How does a binder cover a patch that is greasy and charged at once? This site on a DUF285 domain-containing protein from Mycoplasmopsis agalactiae mixes aromatic and aliphatic side chains with lysines and glutamates, across loops, strands and helices. Covering nonpolar surface is generally favorable, but charges stripped of water need new partners.

Target sequence: MGINREKLTSYWGYAVEPKYNESKTELKVIGWFINKIFDIQIEQIPQSVNKVPALPEYIDSLKNAFKDNLSDNIIGIENWDTKNVTDMSGVFWGAKNFNGNISKWDTSNVETMSSMF

Starting nanobody (VHH): QVQLVESGGGSVQAGGSLRLSCAASGSTSSIGYYGWFRQAPGKEREGVAALDTSDGSAYYANSVKGRFTVSLDNAKNTVYLQMNSLKPEDTALYYCAAEEKTDNDPLDISNFDYWGQGTQVTVSA

Here is the predicted structure of the unmutated complex.
């Protein structure tokens, strides 16, 4: 589904709720919100999640997305299309076991990676 | 405790200007962000502008960029919204809001703790 992100930034406070499987080990629908600086920011993913769907192309910020995550790998993360992402601060902060492959992540538009790990 | 009182609303013709004021009182040194919101009849409330009190950085919804300016007078504890080149679609009830400083890194706008009563802006064609 296409989203006109310019119109969405006029709806400051708009949010999409995440959806999980019952055990909260698989994220089925990525949650997000329009944050107070008018970016589309991913809702932080629960620590127990180890499987994710595709990243919507309109996400601007992965801030704290996998903070304190417990897994050594997160299925699906290697193929996230991050070309439009501008903020990766804290994305794996406290994710002490994480050893997944993010070598394909495009960071060319990232403006901040503070405390990424 | 912080109290916010908006003023400066009114009726203007399209292309005109208005300046809204939001007088903050109480423990205002605890405020990390000020925000302006608006709500048109039959529509959901939307964010208009935000101001980070730590460095004065201002952020705007795309619909108002280049036309609206938010600012803070620290001496008077008053937040302003200068609205230029007004359009009929800017007609709305405008609210001032404030968020307390926090150690966490929340960018979620649901953290606005204090709200004013709103001031009406009406822009005729």
């Amino acid at each position: 589904m296409g989203i006109n992100r310019e119109k969405l930034t006029s709806y400051w406070g708009y949010a999409v709720e995440p959806k999980y499987n019952e055990s909260k080990t698989e994220l089925k629908v990525i949650g997000w919100f329009i944050n107070k600086i008018f970016d589309i920011q991913i809702e932080q993913i629960p620590q127990s999640v180890n499987k994710v769907p595709a990243l919507p192309e309109y996400i601007d910020s992965l801030k704290n997305a996998f903070k304190d995550n417990l897994s050594d790998n997160i299925i699906g993360i290697e193929n996230w299309d991050t070309k439009n992402v501008t903020d990766m601060s804290g994305v794996f902060w406290g994710a002490k076991n994480f050893n997944g492959n993010i070598s394909k992540w495009d960071t060319s538009n990232v403006e901040t990676m503070s405390s990424m790990f | 405790q912080v109290q916010l009182v908006e003023s400066g609303g009114g009726s203007v013709q399209a292309g005109g200007s208005l300046r809204l004021s939001c007088a903050a009182s109480g423990s205002t040194s605890s405020i990390g962000y000020y925000g302006w919101f608006r709500q048109a009849p039959g529509k959901e409330r939307e964010g208009v502008a935000a101001l980070d009190t730590s460095d004065g950085s201002a952020y705007y919804a795309n619909s108002v960029k280049g036309r609206f300016t938010v600012s803070l007078d620290n001496a008077k504890n008053t937040v302003y919204l200068q609205m230029n080149s007004l359009k009929p679609e800017d007609t709305a009830l405008y609210y001032c809001a404030a968020e307390e400083k926090t150690d966490n890194d929340p960018l979620d706008i649901s953290n606005f703790d204090y709200w004013g009563q709103g001031t009406q802006v009406t822009v005729s064609a």

Numbering runs sequentially along each chain, without an antibody scheme. Structures and effects alike are computed, not measured, each effect resting on how a prediction model rates the interface. Every variant mutates the incumbent, the best nanobody so far, and is compared with it.

What does E99D do in CDR3? It is predicted to destabilize the complex greatly. The binder's E99 packs against target K36 and forms a salt bridge with it, whereas the variant has no reliable pose. Aspartate keeps the charge but is one carbon shorter, so reach probably matters here.

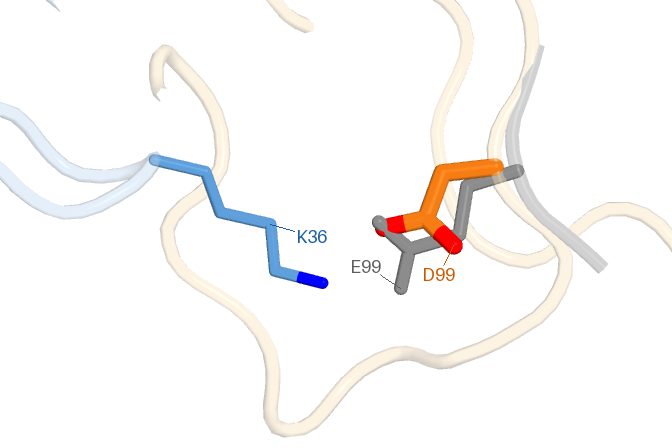
E99D near target K36, laid onto the earlier pose, with the old side chain gray, the new one orange and target residues blue. Only one of the repeated predictions is pictured each time, with dashes for its possible hydrogen bonds; only those that persist from model to model count as bonds in the text.

How does P106L fare, further along CDR3? It ranks far lower, with no dependable placement. The binder's P106 hydrogen-bonds to target K36 through its backbone, which leucine could also do, so the contacts leave the loss unexplained. Removing proline's rigidity without gaining a useful interaction is one possibility.

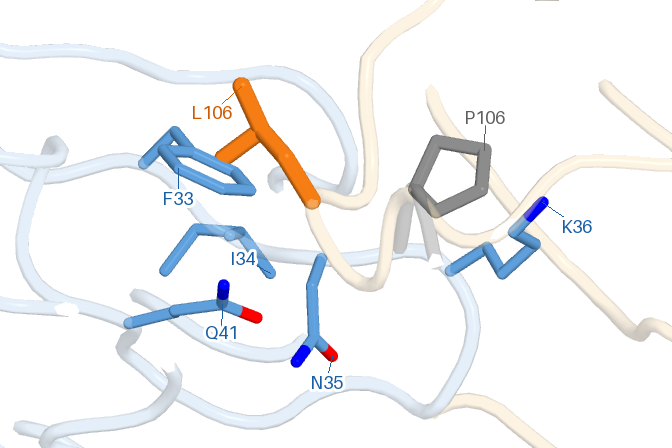
P106L laid onto the earlier pose, with target F33, I34, N35, K36 and Q41.

What about Y33L in CDR1 with D108L in CDR3? The pair brings a large predicted loss and an uncertain pose. In the incumbent, binder Y33 lies against target K36, while D108 only grazes target F33 and K36. Leucine may support the lysine less well than a flat ring does, but either mutation could be responsible.

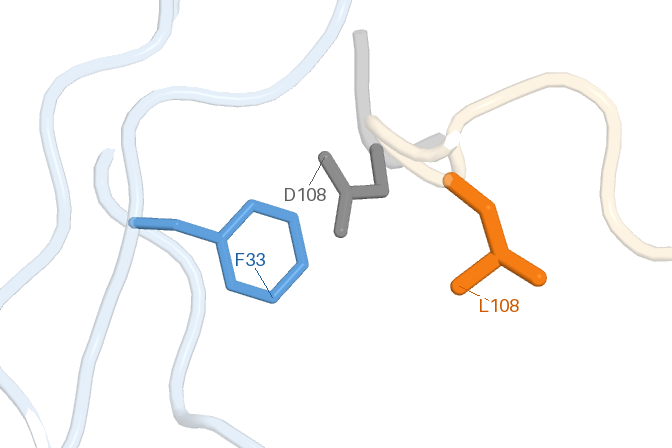
D108L beside target F33.

What follows from D105R, I109L and F112A, all in CDR3? The variant underperforms badly in silico and cannot be docked with confidence. The binder's D105 forms a salt bridge with target K63, so arginine would put like charges together. That is a plausible cause, though untested alone. Binder I109 has no consistent contact and F112 just brushes target W12, but both could help shape the loop.

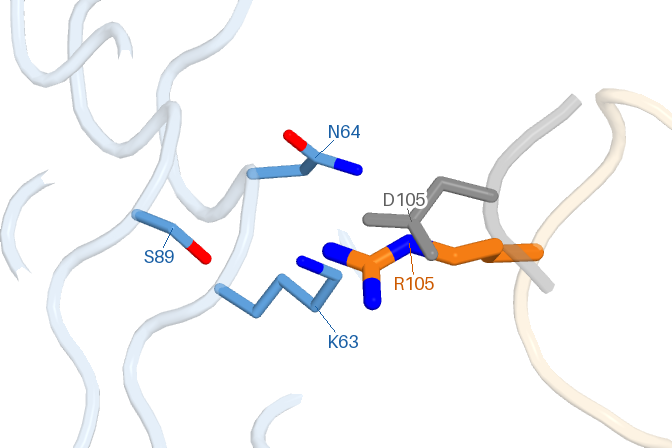
D105R laid onto the earlier pose, with target K63, N64 and S89.

How does A50L in CDR2 combine with D105T and D108G? The result ranks much lower, and its pose is unresolved. Leucine enlarges binder A50 where it meets target W12, threonine cannot keep D105's salt bridge to target K63, and glycine may loosen CDR3. Their effects cannot be separated.

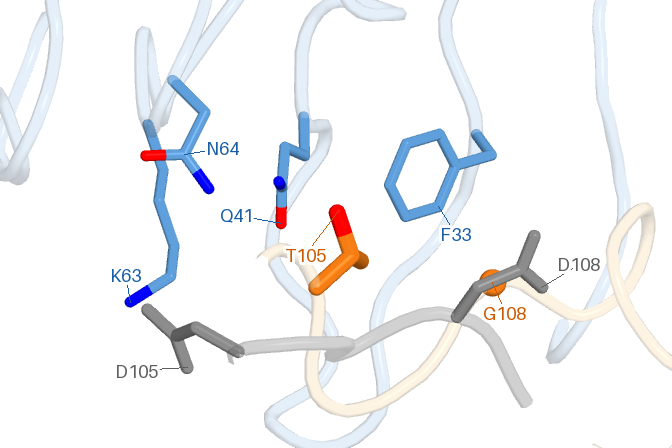
D105T and D108G with target F33, Q41, K63 and N64.

What if Y33L and D108L come with P106R? This is a predicted loss, again without a trustworthy pose, and the starting design remains the incumbent. The variant gives up the binder's ring against target K36 and the proline whose backbone bonds to it. The drop is smaller than with the two leucines alone, hinting that arginine helps.

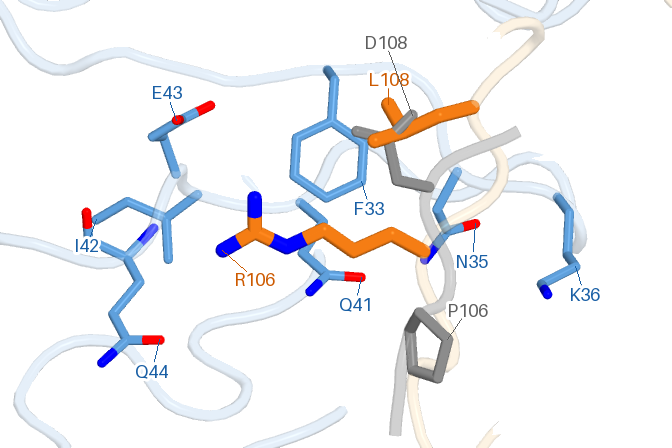
P106R and D108L laid onto the earlier pose, with target F33, N35, K36 and Q41 to Q44.

And P106R alongside Y33W and A50P? This variant ranks higher and becomes the incumbent, carrying all three mutations forward. The pose shifts. Binder R106 keeps the backbone hydrogen bond to target K36, packs against target F33 and forms a salt bridge with target E43, work suited to a long chain with a positive tip. Binder W33 still meets K36, and P50 touches target F38 where alanine touched W12.

Nearby, binder N104 and D105 gain backbone hydrogen bonds to K36, and D105 reaches target F33, while L107 leaves target K63. The new salt bridge is an appealing explanation, but no mutation is isolated.

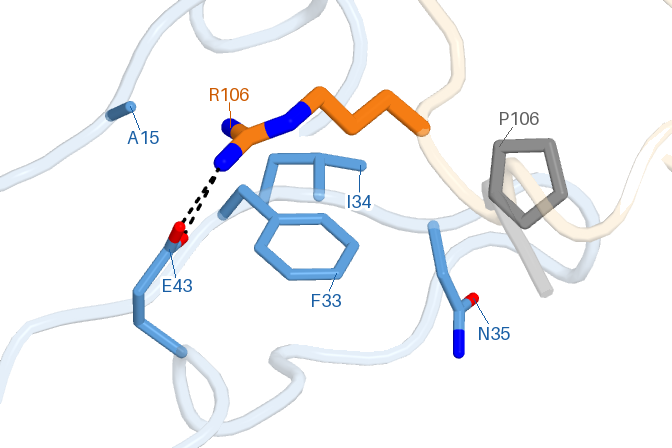
P106R with the old binder laid onto the new pose, showing target A15, F33, I34, N35 and E43.

What happens when W33Y restores the tyrosine and Y59R changes CDR2? The pair is predicted to stabilize the complex greatly, and both mutations enter the incumbent. Binder Y33 rests on target K36 as tryptophan did, and R59 lies against target I37 and F38 as tyrosine did, its long chain supplying nonpolar surface.

The new contacts are elsewhere: binder framework E46 packs against target S10, G47 bonds to S10 backbone to backbone, and P50 reaches target W12. The nanobody may be seated better overall, though neither mutation can claim the credit alone.

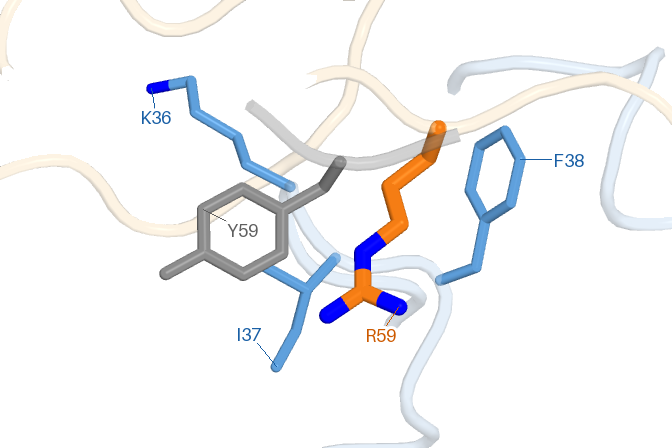
Y59R with target K36, I37 and F38.

What does P50H do by itself? It outperforms the incumbent in silico and replaces it. Binder H50 keeps proline's contacts with target W12 and F38 and adds K36. A flat, polar ring plausibly suits a space between aromatics and a lysine. Binder R59 also gains a hydrogen bond to the backbone of target I37, while binder A61 loses touch with target T9, and L107 with K36.

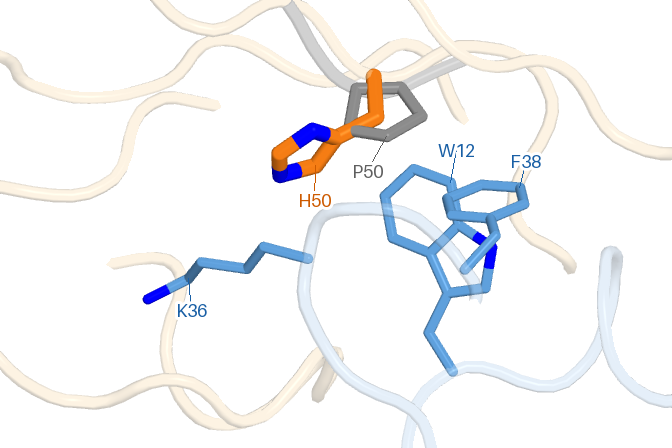
P50H among target W12, K36 and F38.

Where do R59T, L107E and D108K lead? They lead to a large predicted loss, with no settled pose. In the incumbent, binder L107 nestles among target W12, I34, N35 and F38, its backbone bonded to those of G13 and I34. Burying glutamate there is probably costly. Threonine also lacks R59's reach toward target I37, and lysine reverses the charge of D108 beside target G13.

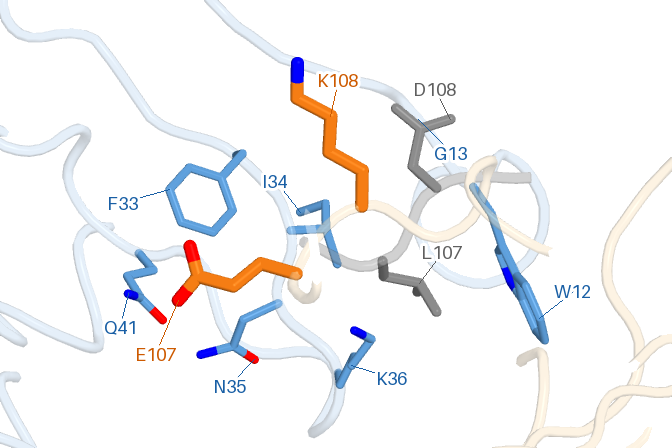
L107E and D108K laid onto the earlier pose, with target W12, G13, F33 to K36 and Q41.

How about G35N in CDR1 with D105Y and R106V? The variant ranks far lower and has no credible pose. It removes the salt bridges from binder D105 to target K63 and from R106 to target E43, along with D105's hydrogen bond to target Q41. Those losses could suffice, though enlarging binder G35, which skims target W12, may also cause crowding.

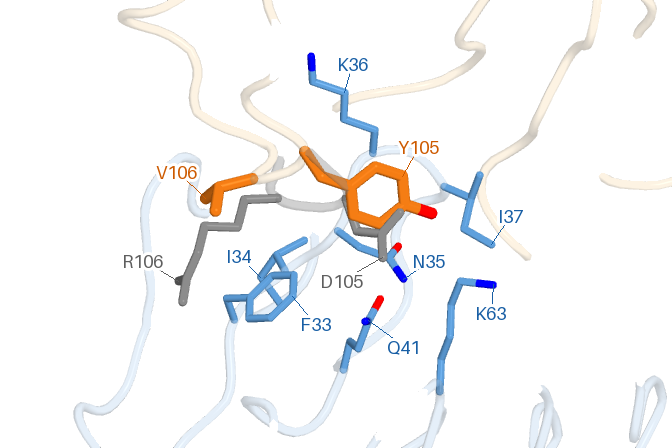
D105Y and R106V with target F33 to I37, Q41 and K63.

What comes of N104A, D105I and L107W in CDR3? They are predicted to destabilize the complex severely, leaving its arrangement uncertain. Binder N104 bonds to target K36 through its backbone, which alanine could preserve. Isoleucine, however, cannot replace D105's polar links to target Q41 and K63, and tryptophan may overfill L107's niche beside target W12.

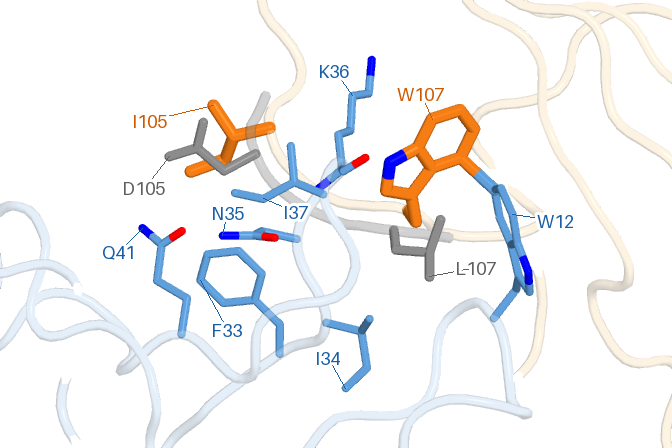
L107W and D105I with target W12, F33 to I37 and Q41.

What is the effect of Y33E with N104Y? The pair underperforms by a wide margin in silico, without a reliable pose. Both binder positions meet target K36, Y33 by packing and N104 through its backbone. Glutamate might seem a natural partner for lysine, but binder E99 already supplies that charge. Losing the ring at 33 or adding bulk at 104 could explain the drop.

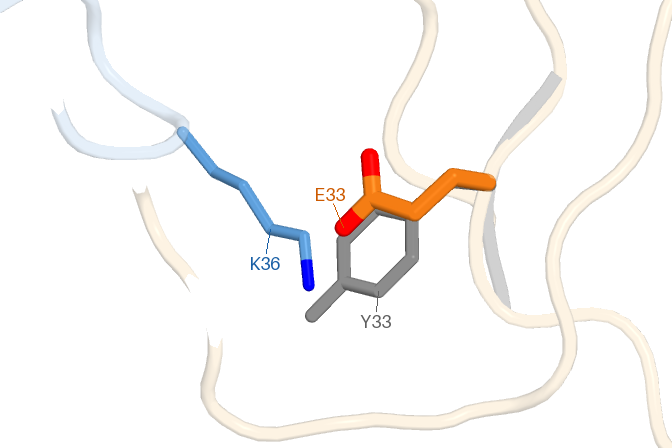
Y33E laid onto the earlier pose, beside target K36.

How do E99Y, L107E and I109T perform in CDR3? They rank much lower, and no convincing pose emerges. Tyrosine removes binder E99's salt bridge to target K36, and glutamate again puts charge in L107's largely nonpolar niche. Binder I109 bonds to target W12 backbone to backbone, which threonine could in principle maintain, so the other mutations are likelier causes.

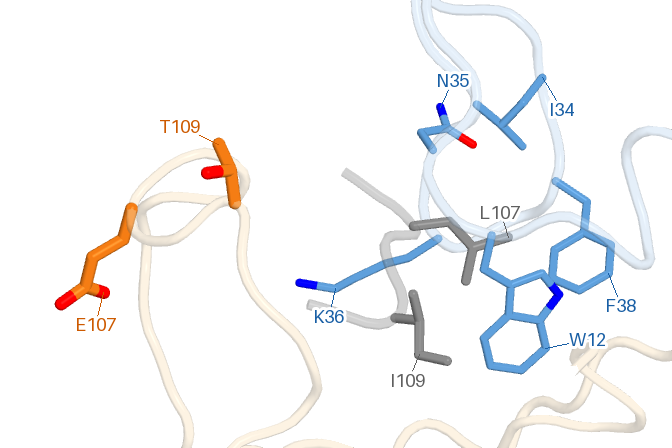
L107E and I109T laid onto the earlier pose, with target W12, I34, N35, K36 and F38.

What about Y33S, D105G and R106L? The predicted loss is large and the placement unclear. Serine offers little to replace the binder's ring against target K36. Glycine and leucine cannot form the salt bridges of binder D105 and R106 to target K63 and E43. Any of these losses may contribute.

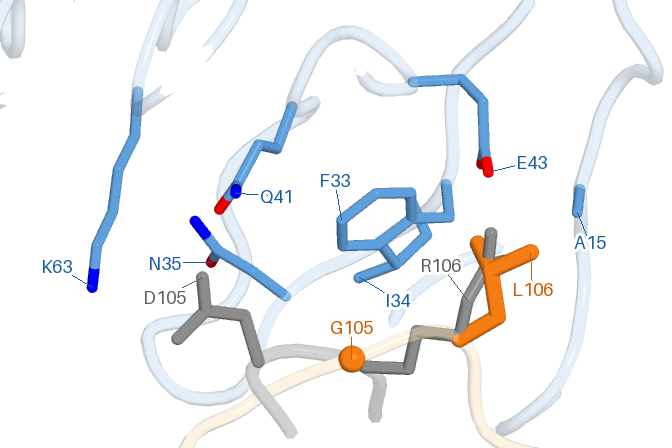
R106L and D105G laid onto the earlier pose, with target A15, F33, I34, N35, Q41, E43 and K63.

What does Y33D do together with L107Y? The variant underperforms heavily in silico, lacking a dependable pose, and the incumbent stays. Aspartate removes the binder's aromatic contact with target K36, while tyrosine brings extra bulk and a hydroxyl into L107's place among target W12, I34 and F38. Either could disrupt the fit.

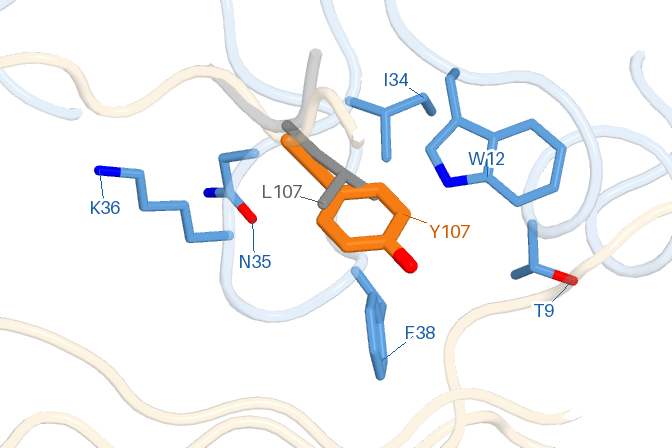
L107Y with target T9, W12, I34, N35, K36 and F38.

Which design ranks highest overall? It is the one reached with P50H, which differs from the start by A50H, Y59R and P106R. It ranks far higher than the starting nanobody, and its interface is predicted with confidence.

Final nanobody: QVQLVESGGGSVQAGGSLRLSCAASGSTSSIGYYGWFRQAPGKEREGVAHLDTSDGSARYANSVKGRFTVSLDNAKNTVYLQMNSLKPEDTALYYCAAEEKTDNDRLDISNFDYWGQGTQVTVSA

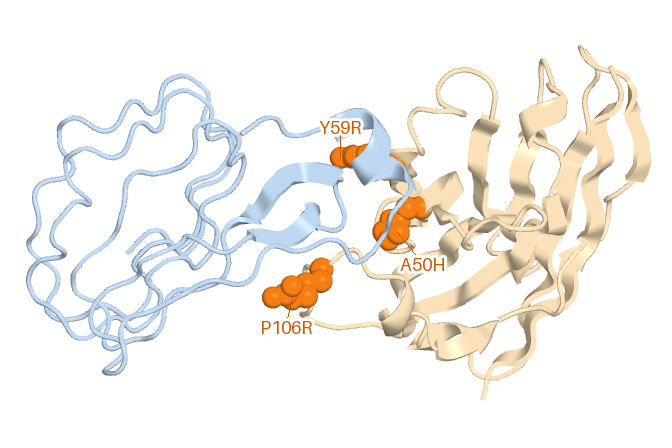
The final complex, with the target pale blue, the binder pale orange and side chains that differ from the start as orange spheres.

What does this target want from a binder? The predictions favor surrounding target K36 with an aromatic ring at binder position 33, a full-length glutamate at 99, histidine at 50 and backbone hydrogen bonds from CDR3. They favor complementary charges, with binder D105 facing target K63 and R106 facing target E43. Leucine at binder 107 suits the niche formed by target W12, I34 and F38, and arginine at 59 both packs against target I37 and bonds to its backbone. The binder's framework extends the interface to target E6, T9 and S10.

The predictions argue against shortening binder E99 or placing leucine at 106. They also disfavor removing the acid at 105, the ring at 33 or the arginine at 106, and putting charge or a large aromatic at 107, though these lessons are less certain because they come from combined mutations.